# Fitting a helix to a greasy patch on a Deferribacter protein

An oily protein surface poses an awkward chemical problem. Burying it is favorable, but a partner has to match its shape and also accommodate the polar groups that lose their water along the way. This site, on a pyruvate/ketoisovalerate oxidoreductase catalytic domain-containing protein from Deferribacter, mixes aromatic and aliphatic side chains with charged residues and stretches of loop.

The target: MKGVICGKGGQGVITLNRQIGTVLSNFGEKIISAETHGMAMRGGSVSTFLKVGDFYSANFGSEEADFIISTDKDEFFSNLQFLKSDGVAIINSNEKIEYSNANIVTVDATNLSLKLFSNPKYTNWFLFFIFFKVFRERFEFDNIVKIVINYKMLINDILEKVLKEI

The starting design, an 86-residue minibinder: MIDKILKLIEKILKRPPNDSDRIVMTVVKTFVLVVIIEILTVKIEQREKEKKKVKDEDEREDIEEEIEELEELLRQTKKLLKIVLR

Co-folded model of the target and the binder:
Amino acid sequence: MKGVICGKGGQGVITLNRQIGTVLSNFGEKIISAETHGMAMRGGSVSTFLKVGDFYSANFGSEEADFIISTDKDEFFSNLQFLKSDGVAIINSNEKIEYSNANIVTVDATNLSLKLFSNPKYTNWFLFFIFFKVFRERFEFDNIVKIVINYKMLINDILEKVLKEI
Amino acid sequence: MIDKILKLIEKILKRPPNDSDRIVMTVVKTFVLVVIIEILTVKIEQREKEKKKVKDEDEREDIEEEIEELEELLRQTKKLLKIVLR
């Protein structure tokens, strides 16, 4: 399985890639990841590339990705060239996005984080769980949830200040 | 804290009017319940350690009652998560 996780600098793209990789490693998957930063990376584009399974290099061609996870709508379109035909895209957007050659899941995860927790810092956890729910035939969603709980991944990522705000 | 957790559980049990995708709705419920489970787990551990340090019998009993309430809420939250994951 091959994928792209992308967004703007400061949106936690590298952290999200690491969190997915950590859970997949505990699920028994082999993980290779790589990241690129454009010349405008000071507030610009961040892309990470993820390979899951028997892969030996991080190289990544056009139309090879089974999925894109984007923390930002515009960065999804900037990385669309990597998505294979009928690939899955999971996009943080307040607008519905339709594209005939892809299976799009649009969610305003920033707004959900704000409404539920009064803090946008949990935005990427919605994208994380959507990813594993979409790919539940490969990654048994119940087991993914158990791994997150057993390793206290939310508390280890989330500051104790959030507990006081709830 | 318990009151805030109960309000959050009640909120996710009511269907959000603008979330139409079944996957998104299941994920919202799952994530919120996982947050609550981790919070309760950490709080119970903290109160167990505090109970061991307290010499006053009345204060120790108060802490033990709080732990029992947190443990019951944790059991209920785990039960809800199983239902959501079906």

The binder had three helices, and the second made most of the contacts. Below, residues numbered up to 86 belong to the binder, and those above 100 belong to the target. All structures and outcomes were computed, with nothing measured in a lab.

## 1. E38I + V84A

Binder Glu38, on helix 2, lay against a target loop, touching Lys152, Leu154 and Ile155 and hydrogen bonding to the backbone of the latter two. Val84, on helix 3, had no regular contact.

The pair was predicted to diminish binding sharply, and the starting design stayed. The model could not place the candidate reliably. Isoleucine's side chain cannot form hydrogen bonds, so it may have left the loop's backbone without a partner.

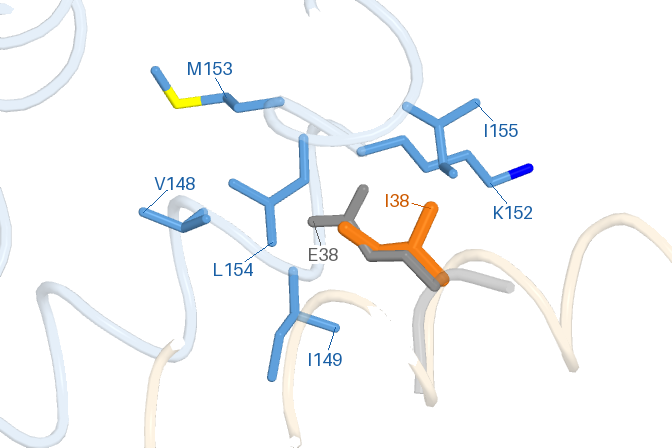
E38I overlaid on the earlier pose near target Lys152, Leu154 and Ile155, with the old side chain gray, the new one orange and the target's residues blue. Each close-up shows one of several predicted models, with close polar atoms joined by dashes; the text counts only contacts that most of the models share.

## 2. R15L + F31V + V84A

Binder Phe31 sat in the middle of helix 2, among target Phe117, Tyr122, Trp125, Phe126, Phe129 and Leu154. Neither Arg15, in a loop, nor Val84 engaged the target consistently.

This candidate ranked higher and became the best design so far, with all three substitutions carried forward. Val31 kept Phe117, Phe126 and Phe129, while Leu15 and Ala84 made no lasting contact. Binder Thr30 gained Phe129, Val35 gained Tyr122 and Ile39 gained Ile155, though Val27 lost Lys133. A smaller hydrophobic residue may have let the helix settle better, but its share of the gain was not isolated. The tolerance of V84A here also pointed to E38I as the first candidate's problem.

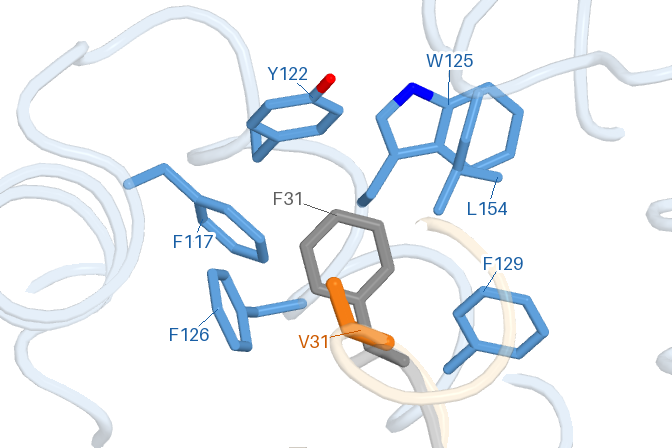
F31V among target Phe117, Tyr122, Trp125, Phe126 and Phe129.

## 3. V28A + E38I + Q76E

Binder Val28 rested on target Leu112 and Phe126. Glu38 now hydrogen bonded to the backbone of Met153, Leu154 and Ile155, while Gln76 on helix 3 stayed clear of the interface.

By the model, the candidate was far less likely to bind, and it was dropped. No dependable complex emerged. Alanine would cover less of the hydrophobic patch, perhaps compounding the loss of glutamate's hydrogen bonds.

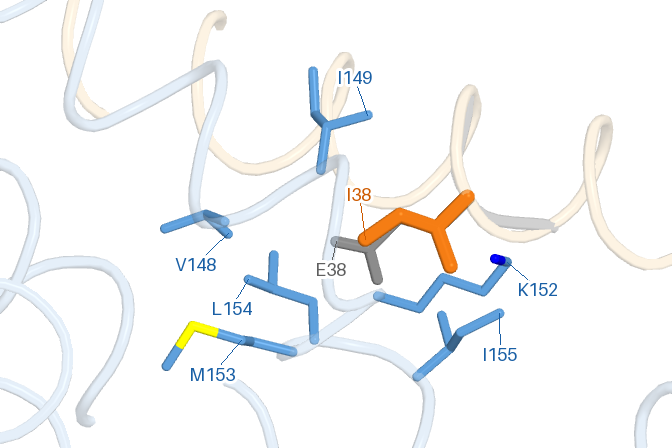
E38I overlaid on the earlier pose beside target Met153, Leu154 and Ile155.

## 4. I23F + V35Q

Early in helix 2, binder Ile23 touched target Lys133 and Val134. Farther along, Val35 nestled against Phe117, Tyr122 and Leu154.

The substitutions were expected to reduce affinity greatly and were not kept. Yet Phe23 added Ile130, Gln35 retained its neighbors and hydrogen bonded to Tyr122, and Val27 regained Lys133. The contacts alone do not explain the result. Possibly, burying a polar amide among oily groups cost more than the hydrogen bond repaid.

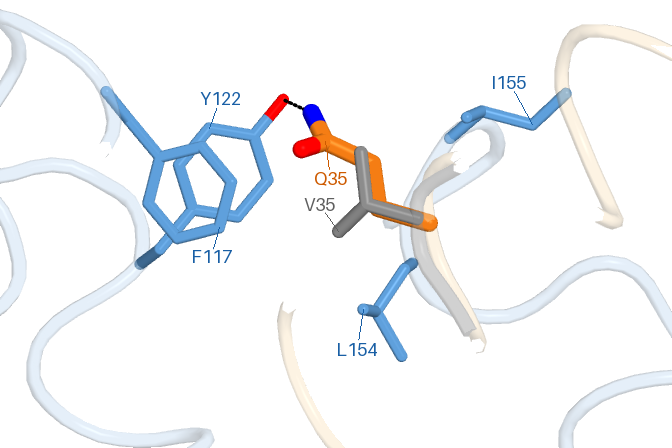
V35Q beside target Phe117, Tyr122 and Leu154.

## 5. V24L + V31S + E45D

All three positions lay on helix 2. Binder Val24 grazed the target strand from Val105 to Val107, along with Ile130. Val31 met Phe117, Phe126 and Phe129, and Glu45 brushed Lys152.

The candidate ranked far lower and was discarded, its position on the target unresolved. Serine was a plausible culprit, since it would put a hydroxyl among aromatic rings that had accommodated both phenylalanine and valine. The other substitutions could also have contributed.

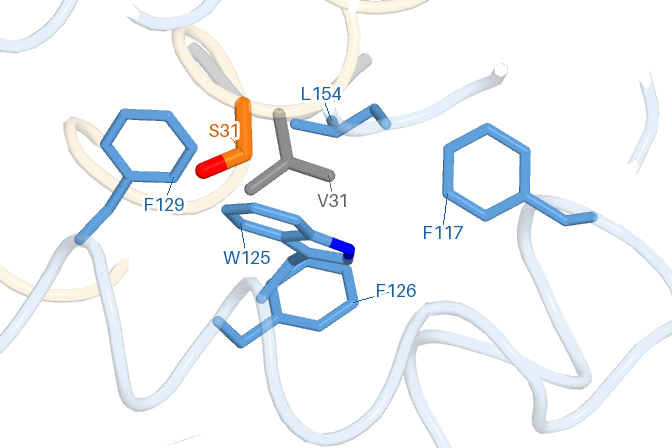
V31S overlaid on the earlier pose among target Phe117, Phe126 and Phe129.

## 6. K4R + L81K

Binder Lys4 on helix 1 only just reached target Glu165. Leu81 on helix 3 made glancing contact with Val145 and Ile149.

Predicted binding diminished steeply, so neither substitution stayed. Arg4 and Lys81 found no stable partners, and binder Ile39 lost Ile155 and Val162. Such light original contacts hardly account for the drop. Leucine may have supported the binder's own helix packing, a job poorly suited to a charged lysine.

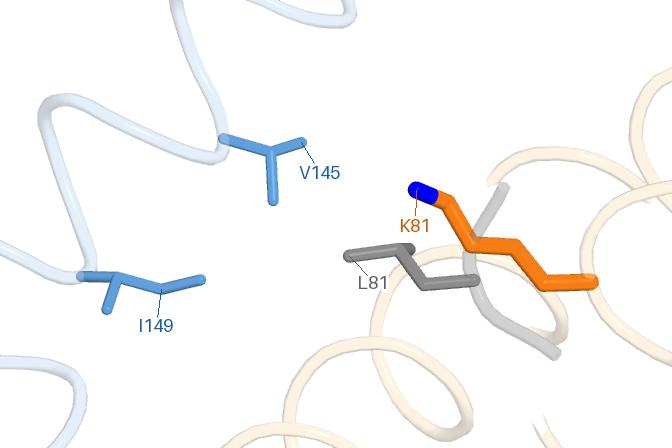
L81K near target Val145 and Ile149.

## 7. T26S + L85M

Binder Thr26 on helix 2 leaned on target Lys133. Leu85, at the end of helix 3, touched Phe141.

Together, these substitutions were predicted to boost binding, and both joined the best design so far. Ser26 only skimmed Lys133, but Met85 spread across Phe141, Asp142 and Val145, and its backbone hydrogen bonded to Lys133. Elsewhere, binder Val27 recovered Lys133, Lys43 gained packing and a hydrogen bond to the backbone at Val162, and Leu8 lost Phe117. Flexible methionine may have followed this surface better than branched leucine, although neither substitution was tested alone.

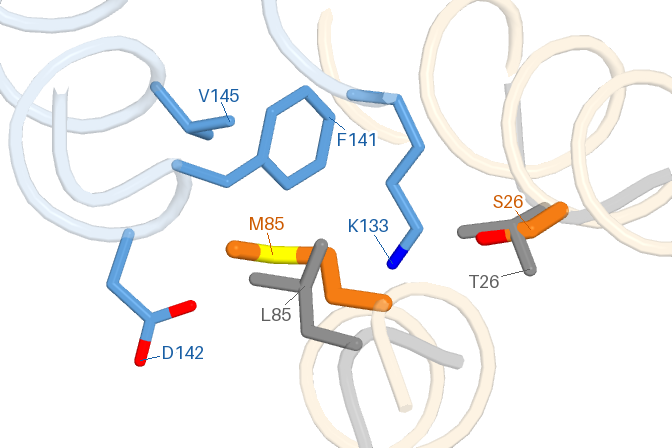
L85M and T26S around target Lys133, Phe141, Asp142 and Val145.

## 8. E38I + K43A + Q46V

These helix 2 residues all hydrogen bonded to target backbone: binder Glu38 to Met153, Leu154 and Ile155, Lys43 to Val162, Leu163 and Glu165, and Gln46 to Leu163.

A large reduction in affinity was expected, and the candidate was set aside without a credible binding pose. None of the replacement side chains could make those bonds, so this part of the helix probably lost its polar anchoring.

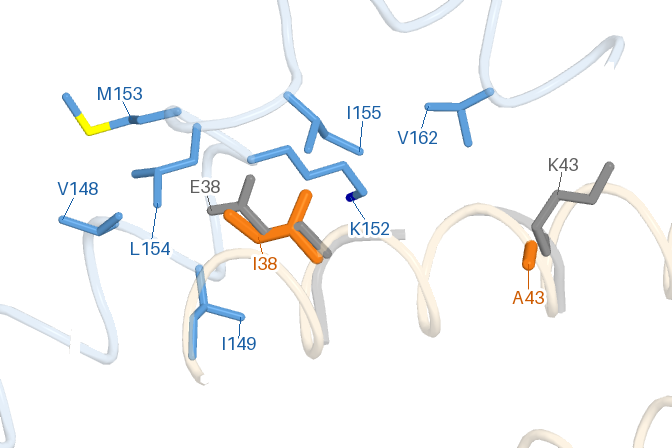
E38I and K43A overlaid on the earlier pose near target Met153, Leu154, Ile155 and Val162.

## 9. D19E + E38I

Binder Asp19 occupied a loop with no persistent target contact. Glu38, besides its hydrogen bonds, packed against Ile149, Lys152, Leu154 and Ile155.

The model rated this candidate much less likely to bind, and it was rejected. Its placement was uncertain. Because D19E was a conservative change outside the interface, losing Glu38 was the likelier cause.

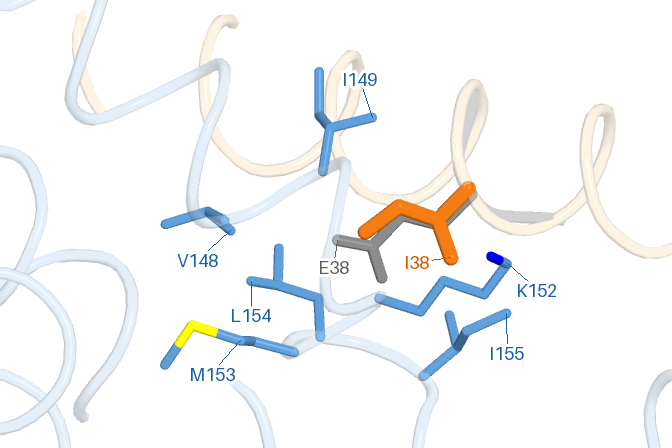
E38I overlaid on the earlier pose near target Ile149, Lys152, Leu154 and Ile155.

## 10. I9F + D19E + E38I

This candidate combined the previous pair with a larger side chain at binder Ile9, on helix 1. Like Asp19, Ile9 had no regular target partner, whereas Glu38 held the loop around Leu154.

It ranked far below the best design so far, which stood. Again no trustworthy complex formed, and the added ring apparently did nothing to replace the loop hydrogen bonds.

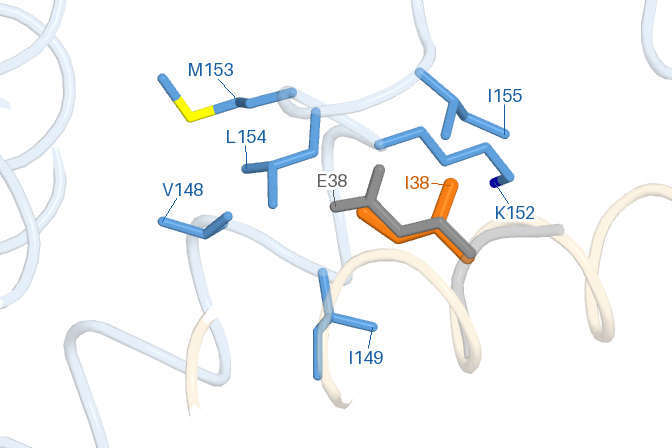
E38I overlaid on the earlier pose along the target loop from Lys152 to Ile155.

## 11. S26E + M85F

Binder Ser26 lightly touched target Lys133. Met85 covered Phe141, Asp142 and Val145, with its backbone bonded to Lys133.

The pair was predicted to diminish binding and was not retained. Glu26 formed a salt bridge with Lys133, but Phe85 lost Asp142 and the backbone hydrogen bond. Binder Leu8 regained Phe117, while Ile23 lost Val134, Lys4 its salt bridge with Glu165, and Lys43 its bond to Leu163. The rigid ring may have fitted less well, or glutamate may have drawn Lys133 away from its earlier partner.

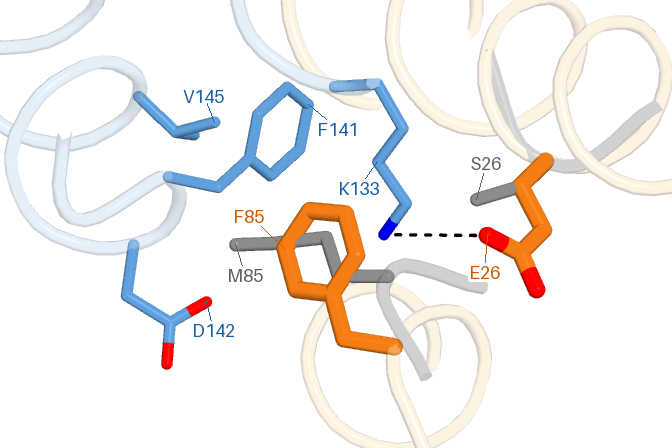
M85F and S26E around target Lys133, Phe141, Asp142 and Val145.

## 12. L8M + E38I + E69Q

Binder Leu8 on helix 1 grazed target Leu116, and Glu69 on helix 3 had no sustained contact. Glu38 was bonded to the loop backbone as before.

Affinity was expected to fall a long way, so nothing was carried forward. The model found no convincing arrangement. With fairly mild changes at the other positions, suspicion again fell on replacing glutamate.

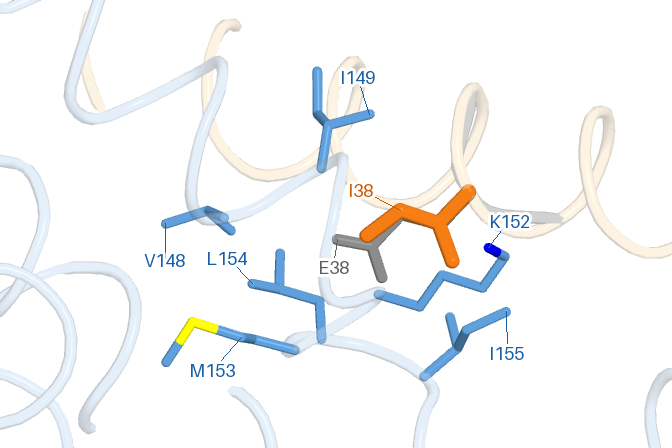
E38I overlaid on the earlier pose facing target Met153, Leu154 and Ile155.

## 13. N18E + K43A

Binder Asn18 sat in a loop, uninvolved with the target. Lys43 lay against Val162 and hydrogen bonded to the backbone of Val162, Leu163 and Glu165.

This candidate was far less likely to bind, by the model, and was abandoned. It had no reliable pose even with Glu38 intact. Lysine's amino group suits the carbonyls exposed where a helix ends, and alanine offers no equivalent. That suggested a second anchor, though N18E could have mattered too.

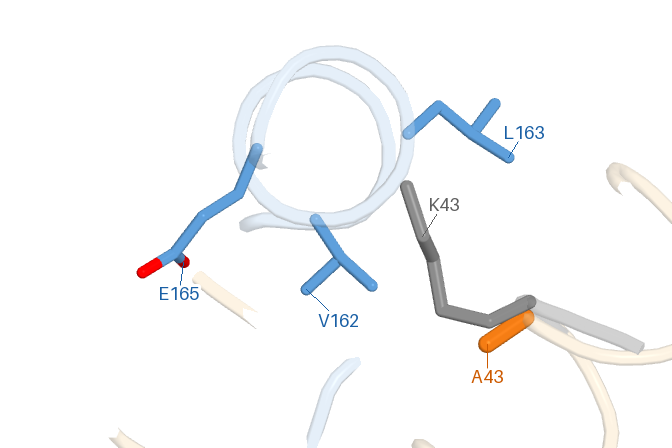
K43A overlaid on the earlier pose near target Val162, Leu163 and Glu165.

## 14. I23D + E38W

Binder Ile23 packed against target Lys133 and Val134, while Glu38 engaged the loop from Lys152 to Ile155.

The candidate ranked much lower and went no further. The model could not settle on a complex. Tryptophan, like isoleucine, lacks the carboxylate that can accept hydrogen bonds from backbone NH groups, and its bulk may have crowded the loop. Asp23 would also have put charge on a packing surface.

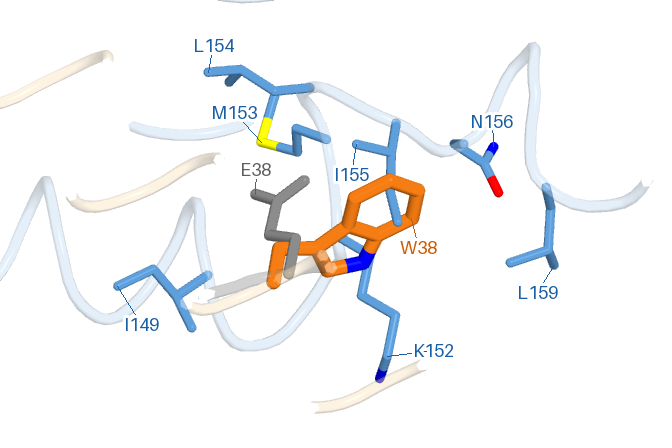
E38W overlaid on the earlier pose near target Ile149 and the loop around Leu154.

## 15. I37S + R86Q

Binder Ile37 on helix 2 rested against target Ile149. The terminal Arg86 made only faint contact with Lys133.

These substitutions were predicted to diminish binding severely and were left behind. Ser37 no longer held Ile149, Gln86 still brushed Lys133, and Lys43 lost its packing against Val162. Losing the hydrophobic contact at position 37 seemed the likeliest explanation.

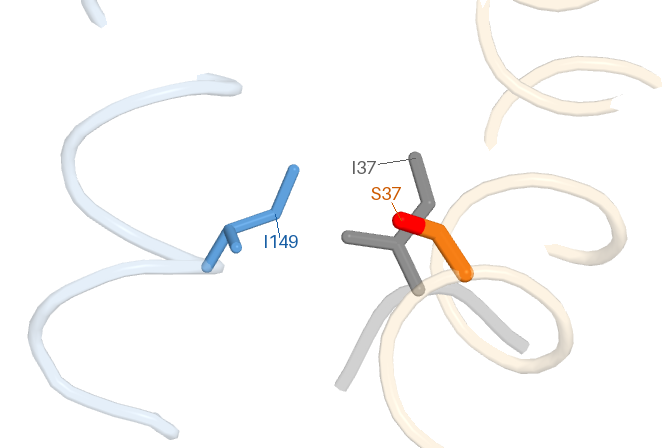
I37S beside target Ile149.

## 16. K4M + L8I + L15Q

Binder Lys4 formed a salt bridge with target Glu165, Leu8 skimmed Leu116, and Leu15 had no consistent partner.

The combination was expected to reduce affinity, leaving the best design so far unchanged. Met4 merely grazed Glu165, Ile8 lost contact, and Gln15 brushed Lys115. Binder Thr41 gained Lys152, but Lys43 lost its hold on Val162 and Leu163. Removing the salt bridge may have loosened the neighboring end of the target.

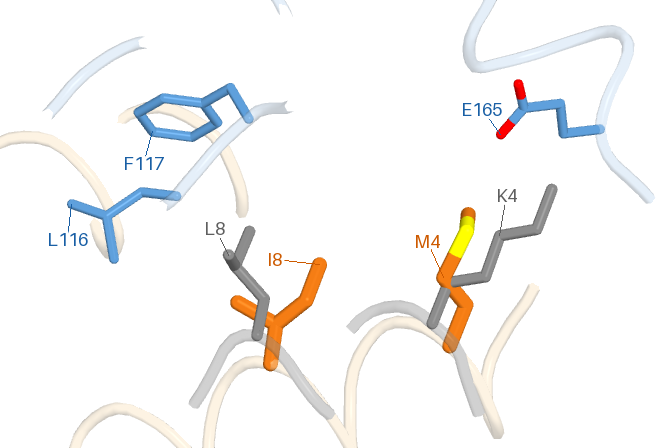
K4M and L8I near target Leu116, Phe117 and Glu165.

## 17. V42I + K43N + R86H

Binder Val42 on helix 2 fitted against target Lys152, Leu159 and Leu163. Lys43 bonded to the backbone around Leu163, and Arg86 lightly touched Lys133.

The candidate ranked far lower and was not adopted. The binder shifted, and none of the new residues kept a stable contact. Lys4 lost Glu165, Val32 lost Phe117 and Val35 lost Tyr122. Asparagine may have been too short to replace lysine, or isoleucine too large for valine's space.

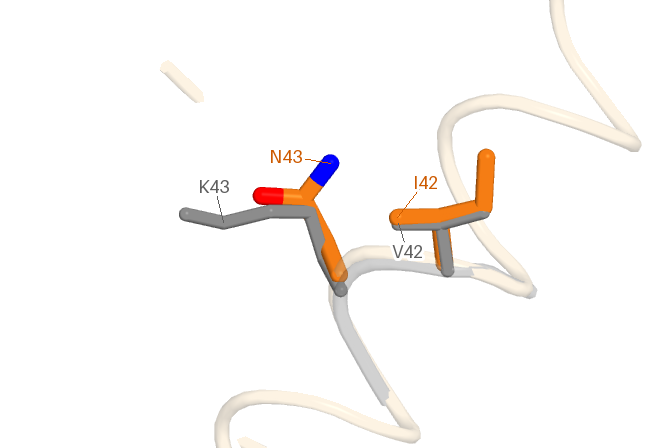
V42I and K43N with the earlier binder overlaid on the new pose, and no target residue near enough to draw.

## What the predictions favor

Candidate 7 was the best overall. Carrying R15L + T26S + F31V + V84A + L85M, it ranked far higher than the starting design and had a confidently predicted interface.

Its sequence: MIDKILKLIEKILKLPPNDSDRIVMSVVKTVVLVVIIEILTVKIEQREKEKKKVKDEDEREDIEEEIEELEELLRQTKKLLKIAMR

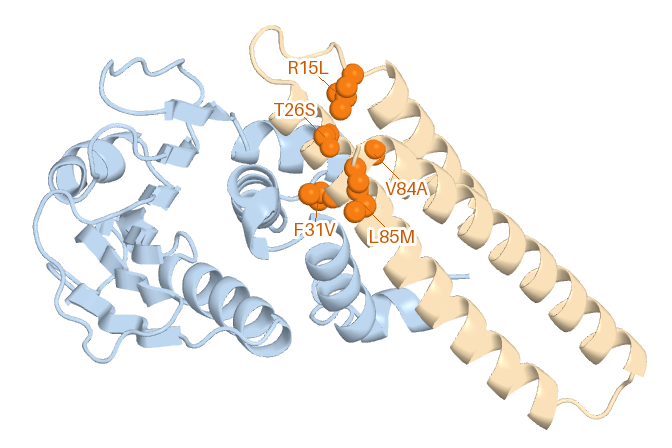
The final complex, with the target pale blue, the binder pale orange and side chains that differ from the start as orange spheres.

The predictions favored a stripe of compact hydrophobic residues along binder helix 2. Val27, Val28, Val31, Val32 and Val35 covered the target's aromatic patch, Val34 and Ile37 met Ile149, and Ile23 and Val42 extended the packing toward either end. On helix 3, flexible Met85 suited the surface around Phe141, and Leu81 appeared worth keeping.

They also favored polar side chains able to reach target backbone: Glu38 for the loop from Met153 to Ile155, and Lys43, accompanied by Gln46, for the region around Leu163. Lys4 added a salt bridge to Glu165. Every candidate that replaced Glu38 or Lys43 ranked far lower, although each carried other substitutions too.

The changes to avoid, by the model, were removing or shortening those anchors and putting polar groups at packing positions 23, 31, 35, 37 or 81. Larger rings at 23 or 85 came with no predicted benefit, and a new hydrogen bond or salt bridge did not by itself ensure a higher rank.